Scientist: This site on bacterial salicylate hydroxylase mixes greasy side chains with charged ones and exposed backbone, so a binder must cover the nonpolar surface without stranding polar groups.

The target is: MVASTVRLFYELYDFYARYTEVLDDGPLECWPKFFTEQCMYQIIPRDNYDRGLRVAIMRCESRAMIEDRVTAVNETMMYEPRYLRHHTTDIRIEDSADRDVVARANFSVIETLPDELPRILMVGRYLDRLVRSDAFGWQFKEKLCVFDSVLVPNSIVFPV

The starting 83-residue minibinder is: GKVKMKEITYEEILEYAEENGLDLEDPEDVDQLVEDLIDEFAAELEEDPEFKGVPRSRIFYNLDVELPPPYIAMLTLFAVRRR

A model of the two together, with the target as the first chain:
Amino acid sequence: MVASTVRLFYELYDFYARYTEVLDDGPLECWPKFFTEQCMYQIIPRDNYDRGLRVAIMRCESRAMIEDRVTAVNETMMYEPRYLRHHTTDIRIEDSADRDVVARANFSVIETLPDELPRILMVGRYLDRLVRSDAFGWQFKEKLCVFDSVLVPNSIVFPV
Amino acid sequence: GKVKMKEITYEEILEYAEENGLDLEDPEDVDQLVEDLIDEFAAELEEDPEFKGVPRSRIFYNLDVELPPPYIAMLTLFAVRRR
């Protein structure tokens, strides 16, 4: 029992690490593969989340929509080059079944624009539901990025 | 290009809310407003030969927020062209 819990935690730790590596270092085209075909991805202000609102700053209701968002990032030239660094900490497994896990974690994203010192882009919590299949390994069924503030210096165009 | 965008300003959002009796401080009304604007954009896509046939389920958005409440600064709607 303890060994299987430790193994699960390591698998999730590695999964989150690979997820943030894609967001930080690319290629962004690999980002949709972290999600099941039917999924939910959202970036939501904490106040809205606590009130049960659907309104988010970013919402994708399927992997197809996530793929389209990647296309939009690449094609619209809305996103100026910068460095991002995700930090995921305090990963906790809140519920687990054979191939279905509910997890939470803290996250922060540091942004470094050209000729500027690093700054905090966003801080918050991931509220995630993950499933595992033989074909794909772990994938997000639900990923809710609940951030603690609405003080975002620029519009979020890039996923967290 | 491959992407159609529609920006809806705070002023336009406020006008829509007033005309439809929606309270921007009521979360359910903000949800309804976003759904209504998605429906309008879907109708516009059906009139555009390059975007005709894009289903509502593929329309996505960014909601720019800022203080003060209700935190809404702009809604940008997106659709990607079918090939």

Colleague: All the structures and binding outcomes here are computed, not measured. Changes are always in the binder, and each variant is compared with the running best, initially the starting design.

Scientist: If we swap E to W at position 35, does the binder hold on any differently?

Colleague: Yes, its predicted hold is far weaker. E35, in the binder's second helix, only grazes target R54. The variant cannot be placed reliably, and that light contact doesn't explain the loss.

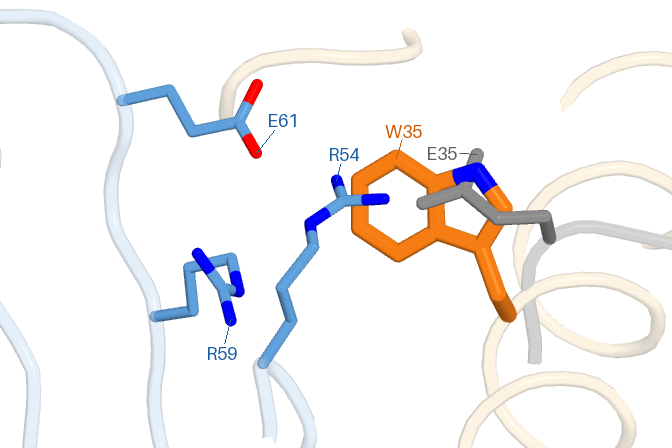
E to W at position 35 is overlaid on the earlier pose, with the old side chain gray, the new one orange, and target R54, R59 and E61 blue. Dashes in these pictures mark polar contacts in a single prediction; the description keeps to bonds found in a majority of the models.

Scientist: Does D to E at position 64 improve or worsen binding?

Colleague: It greatly worsens predicted binding. D64, on the binder's second strand, rests against target S155 and hydrogen-bonds to it. Glutamate's contacts are uncertain, but it keeps the charge, so its extra length is probably the trouble.

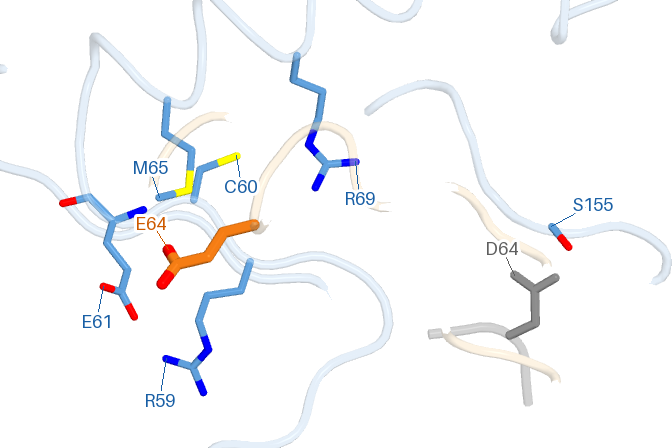
D to E at position 64 is overlaid near target R59, R69 and S155.

Scientist: Which direction does binding move with R to L at position 58?

Colleague: Downward, in the prediction. The binder's loop residue R58 touches target A64 and forms a salt bridge with target D68. Leucine cannot pair with that acid, and no dependable arrangement emerges.

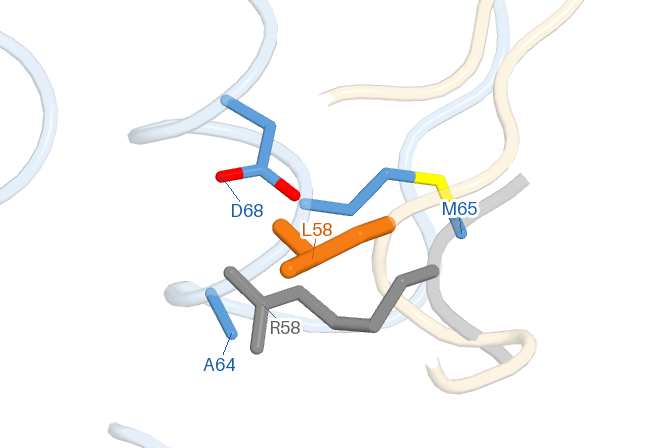
R to L at position 58 is overlaid near target A64, M65 and D68.

Scientist: Does R to I at position 58 make the binder stick better?

Colleague: No, modelled binding is worse, with the placement unresolved. Isoleucine branches differently from leucine but is equally uncharged, suggesting that nonpolar contact cannot replace the salt bridge.

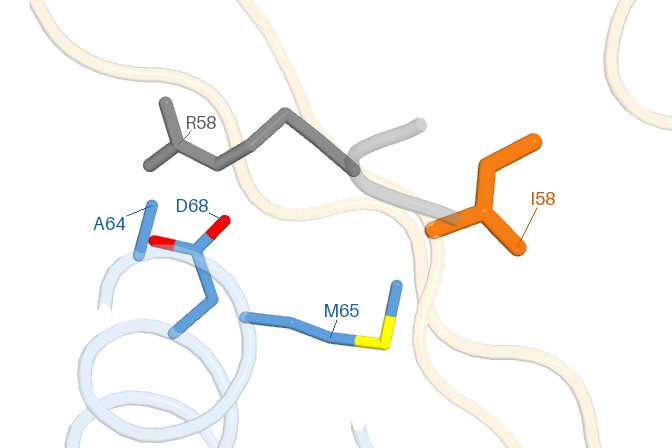
R to I at position 58 is overlaid beside target A64, M65 and D68.

Scientist: With S to Y at position 57, is the hold any different?

Colleague: Yes, it is predicted to be much weaker. S57, in the same binder loop, just brushes target M65. Tyrosine's contacts are unknown; its bulk might disturb the loop, but that is conjecture.

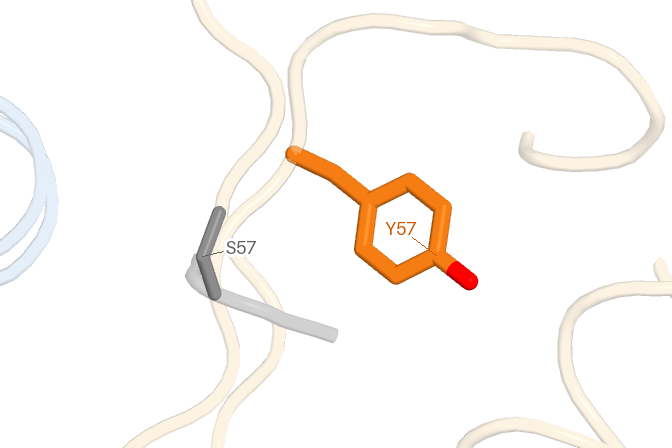
S to Y at position 57 is overlaid on the earlier pose.

Scientist: Do R to E at position 58 and L to F at position 67 together improve or worsen binding?

Colleague: They sharply worsen computed binding, leaving no trustworthy fit. Glutamate could repel target D68, while phenylalanine enlarges a second-strand side chain that lay against target V150. Neither change can take the blame alone.

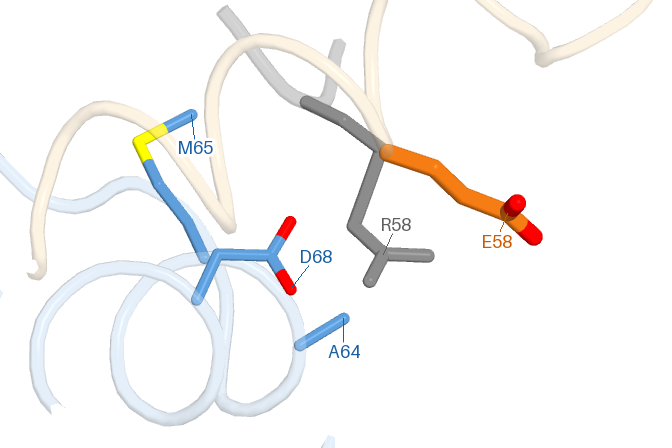
R to E at position 58 is overlaid near target A64, M65 and D68.

Scientist: Which way does binding go with N to W at position 62?

Colleague: Far downward, by prediction. N62, on the binder's second strand, hydrogen-bonds to target R69. The new contacts are unclear, but tryptophan lacks a side-chain oxygen to accept that bond and may be too big.

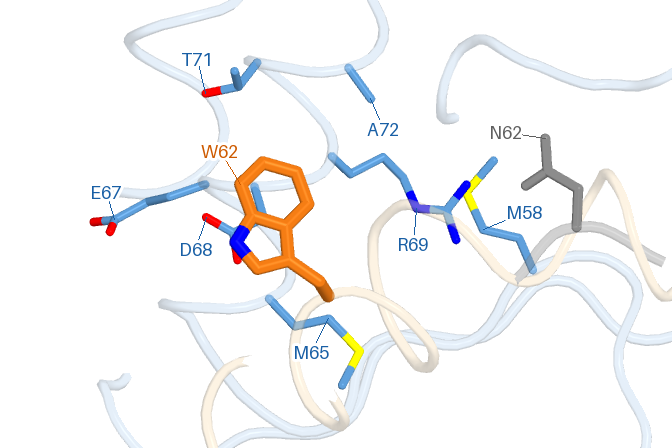
N to W at position 62 is overlaid near target M65, D68 and R69.

Scientist: Does F to I at position 60 help the binder stick?

Colleague: No, expected binding is far worse. F60, also on that strand, nestles against M65, D68, R69 and A72 of a target helix. The variant has no settled placement; perhaps isoleucine, branching close to the backbone, fits this spot poorly.

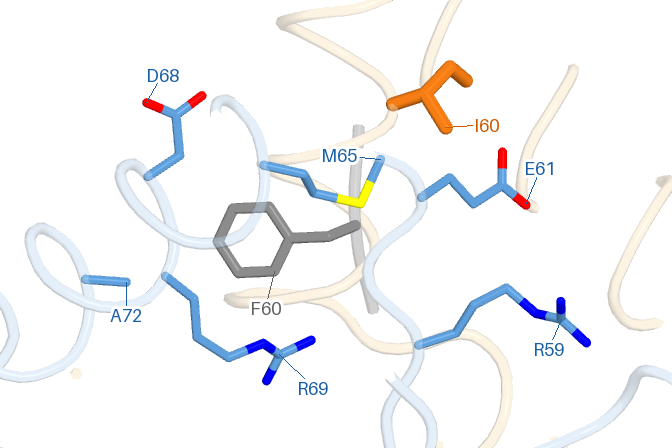
F to I at position 60 is overlaid against target M65, D68, R69 and A72.

Scientist: If we combine N to E at position 62 with F to I at position 78, does the hold change?

Colleague: Yes, the modelled hold weakens greatly. Binder N62 bonded to target R69, while F78, on the binder's third strand, only skimmed target A72. Glutamate might seem a natural partner for arginine, but no reliable complex supports that, and the two changes' effects cannot be separated.

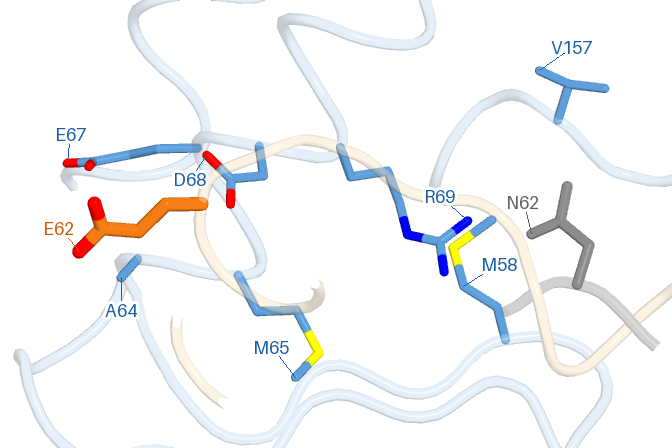
N to E at position 62 is overlaid near target E67, D68 and R69.

Scientist: Is binding better or worse with R to Y at position 58?

Colleague: Far worse, as predicted, and the geometry is doubtful. Tyrosine also forfeits the salt bridge to target D68, and its rigid ring may be harder to accommodate than leucine or isoleucine.

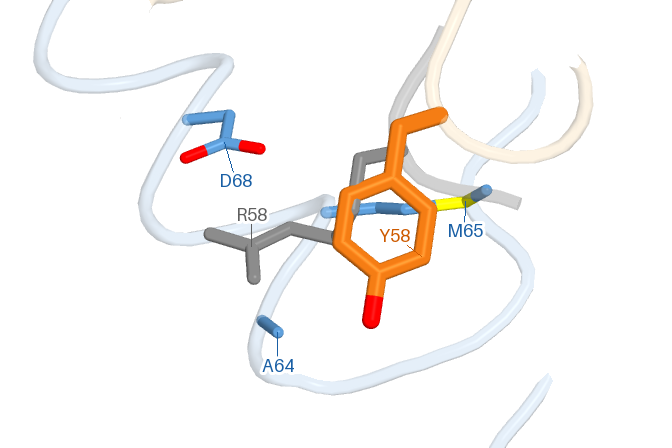
R to Y at position 58 appears with target A64, M65 and D68.

Scientist: Where does binding move with R to N at position 58?

Colleague: Predicted binding moves down. Asparagine's contacts cannot be assigned, but it is short and neutral, so polarity alone seems no substitute for arginine's reach and charge.

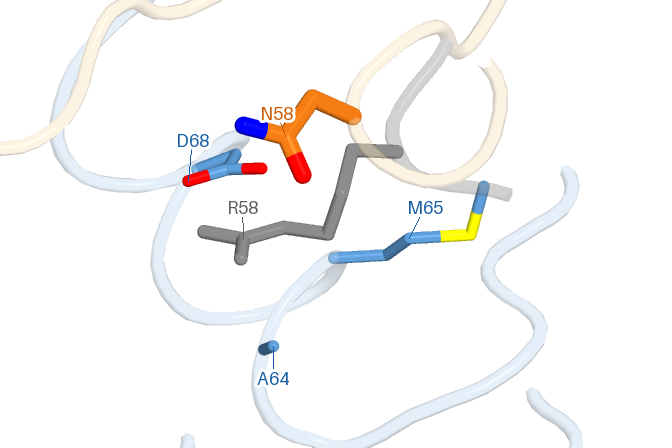
R to N at position 58 appears with target A64, M65 and D68.

Scientist: Does D to W at position 31 make the binder stick better?

Colleague: Yes, predicted binding improves, and this becomes the running best. D31, in the binder's second helix, touched target R54 and V55 and hydrogen-bonded to their backbone. Tryptophan gives up that bonding but lies against both and reaches target R59. The broader contact plausibly repays the loss.

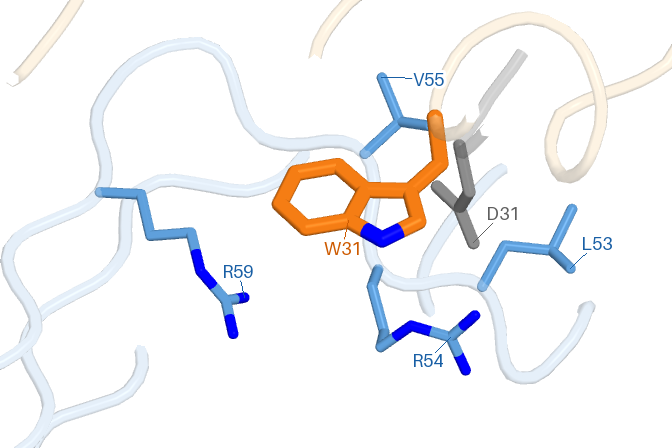
D to W at position 31 appears with target L53, R54, V55 and R59.

Scientist: Keeping W31, do S to I at position 57 and L to V at position 63 alter the hold?

Colleague: Yes, the computed hold is far poorer, without a credible fit. Binder S57 hardly met target M65, but binder L63 leaned on target I57 and paired with its backbone, strand to strand. Valine can still make backbone bonds, so side-chain fit at either position may be responsible.

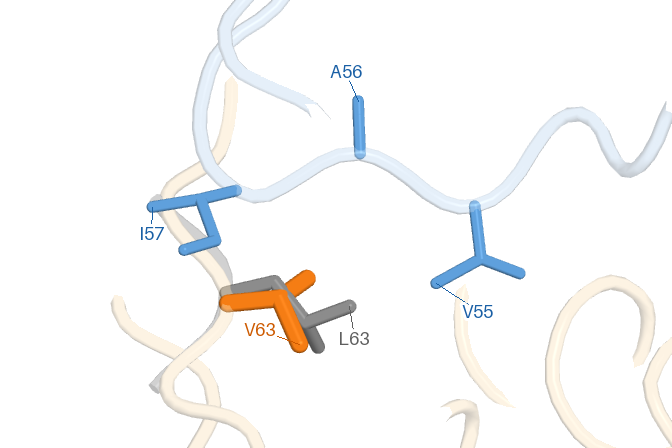
L to V at position 63 appears with target V55, A56 and I57.

Scientist: Do W to E at position 31 and F to N at position 60 improve or worsen binding?

Colleague: They greatly improve predicted binding, and both enter the running best. E31 loses tryptophan's contacts with target V55 and R59 but stays against target R54, adding a salt bridge. N60 trades phenylalanine's wide coverage for a hydrogen bond to the backbone of target M65, which it still touches. Binder F78 now settles against target R69 and A72, possibly using room the old ring vacated. Isoleucine at position 60 could not offer that hydrogen bond, though neither change here earns the credit alone.

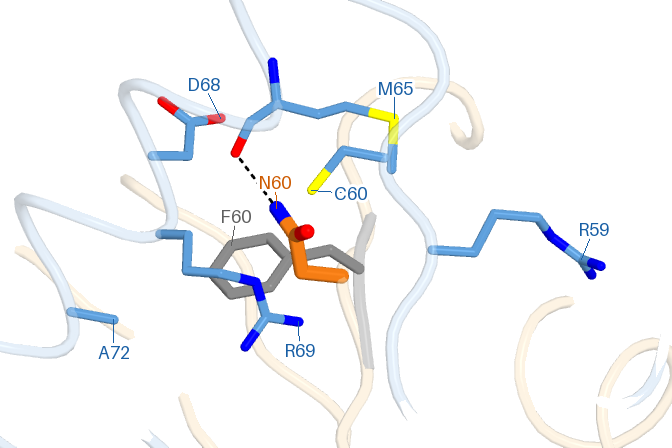
F to N at position 60 appears with target M65, D68, R69 and A72.

Scientist: Which direction does binding take with K to P at position 52 and L to K at position 67?

Colleague: It stays about flat in the prediction, so the running best stands. Binder loop position 52 has no lasting target contact either way. Binder L67 by now touches target L151, as does lysine, presumably through its hydrocarbon stem. Binder M5 gains contact with target T76, without evident net benefit.

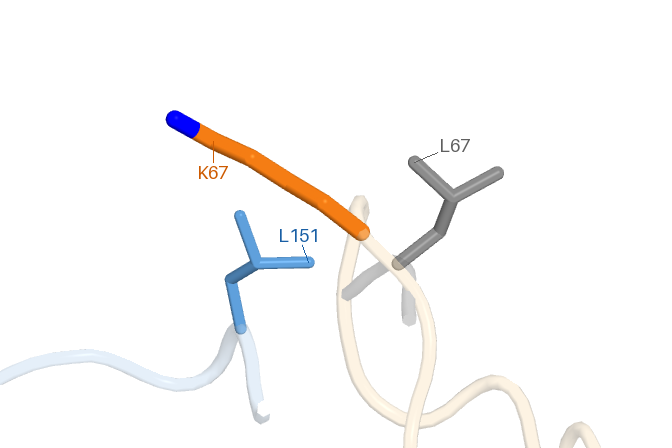
L to K at position 67 appears beside target L151.

Scientist: Do S to V at position 57 and Y to N at position 61 make it stick better?

Colleague: No, modelled binding is far worse, and the new contacts are indeterminate. Binder S57 only grazed target M65. Y61, on the binder's second strand, lay against target R59, hydrogen-bonded to the backbone of target A56, and bonded through its own backbone to target R69. Asparagine probably lacks the ring's reach, though valine may contribute to the loss.

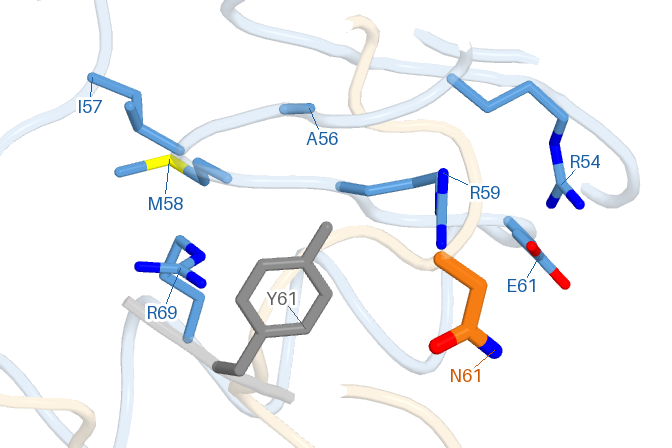
Y to N at position 61 is overlaid near target A56, R59 and R69.

Scientist: Which design is best overall?

Colleague: The one carrying D to E at position 31 and F to N at position 60, predicted to bind far better than the start, with a confidently modelled interface.

Its sequence is: GKVKMKEITYEEILEYAEENGLDLEDPEDVEQLVEDLIDEFAAELEEDPEFKGVPRSRINYNLDVELPPPYIAMLTLFAVRRR

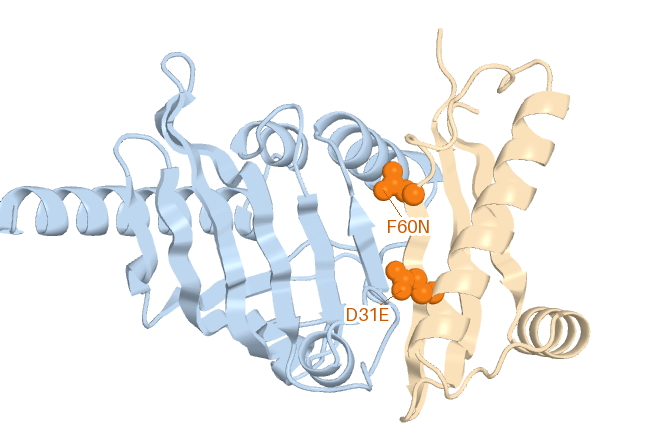
The final complex shows the target pale blue, the binder pale orange, and the changed side chains, E31 and N60, as orange spheres.

Scientist: What does this target want from a binder?

Colleague: The predictions favor a closely fitted second strand: N60 and Y61 bonding to target backbone, N62 to target R69, L63 pairing with target I57, and a short acid, D64, meeting target S155. They favor complementary charges too, with R58 facing target D68 and, in combination with N60, E31 facing target R54. The binder's nonpolar V3, M5, F78 and V80 cover the target helix and adjoining loop, while P27, V30 and V65 meet target L53, V55 and I57.

They disfavor replacing R58, lengthening D64, isoleucine at position 60, and tryptophan at 35 or 62. Every variant enlarging S57 also fares poorly, although only tyrosine is tested alone.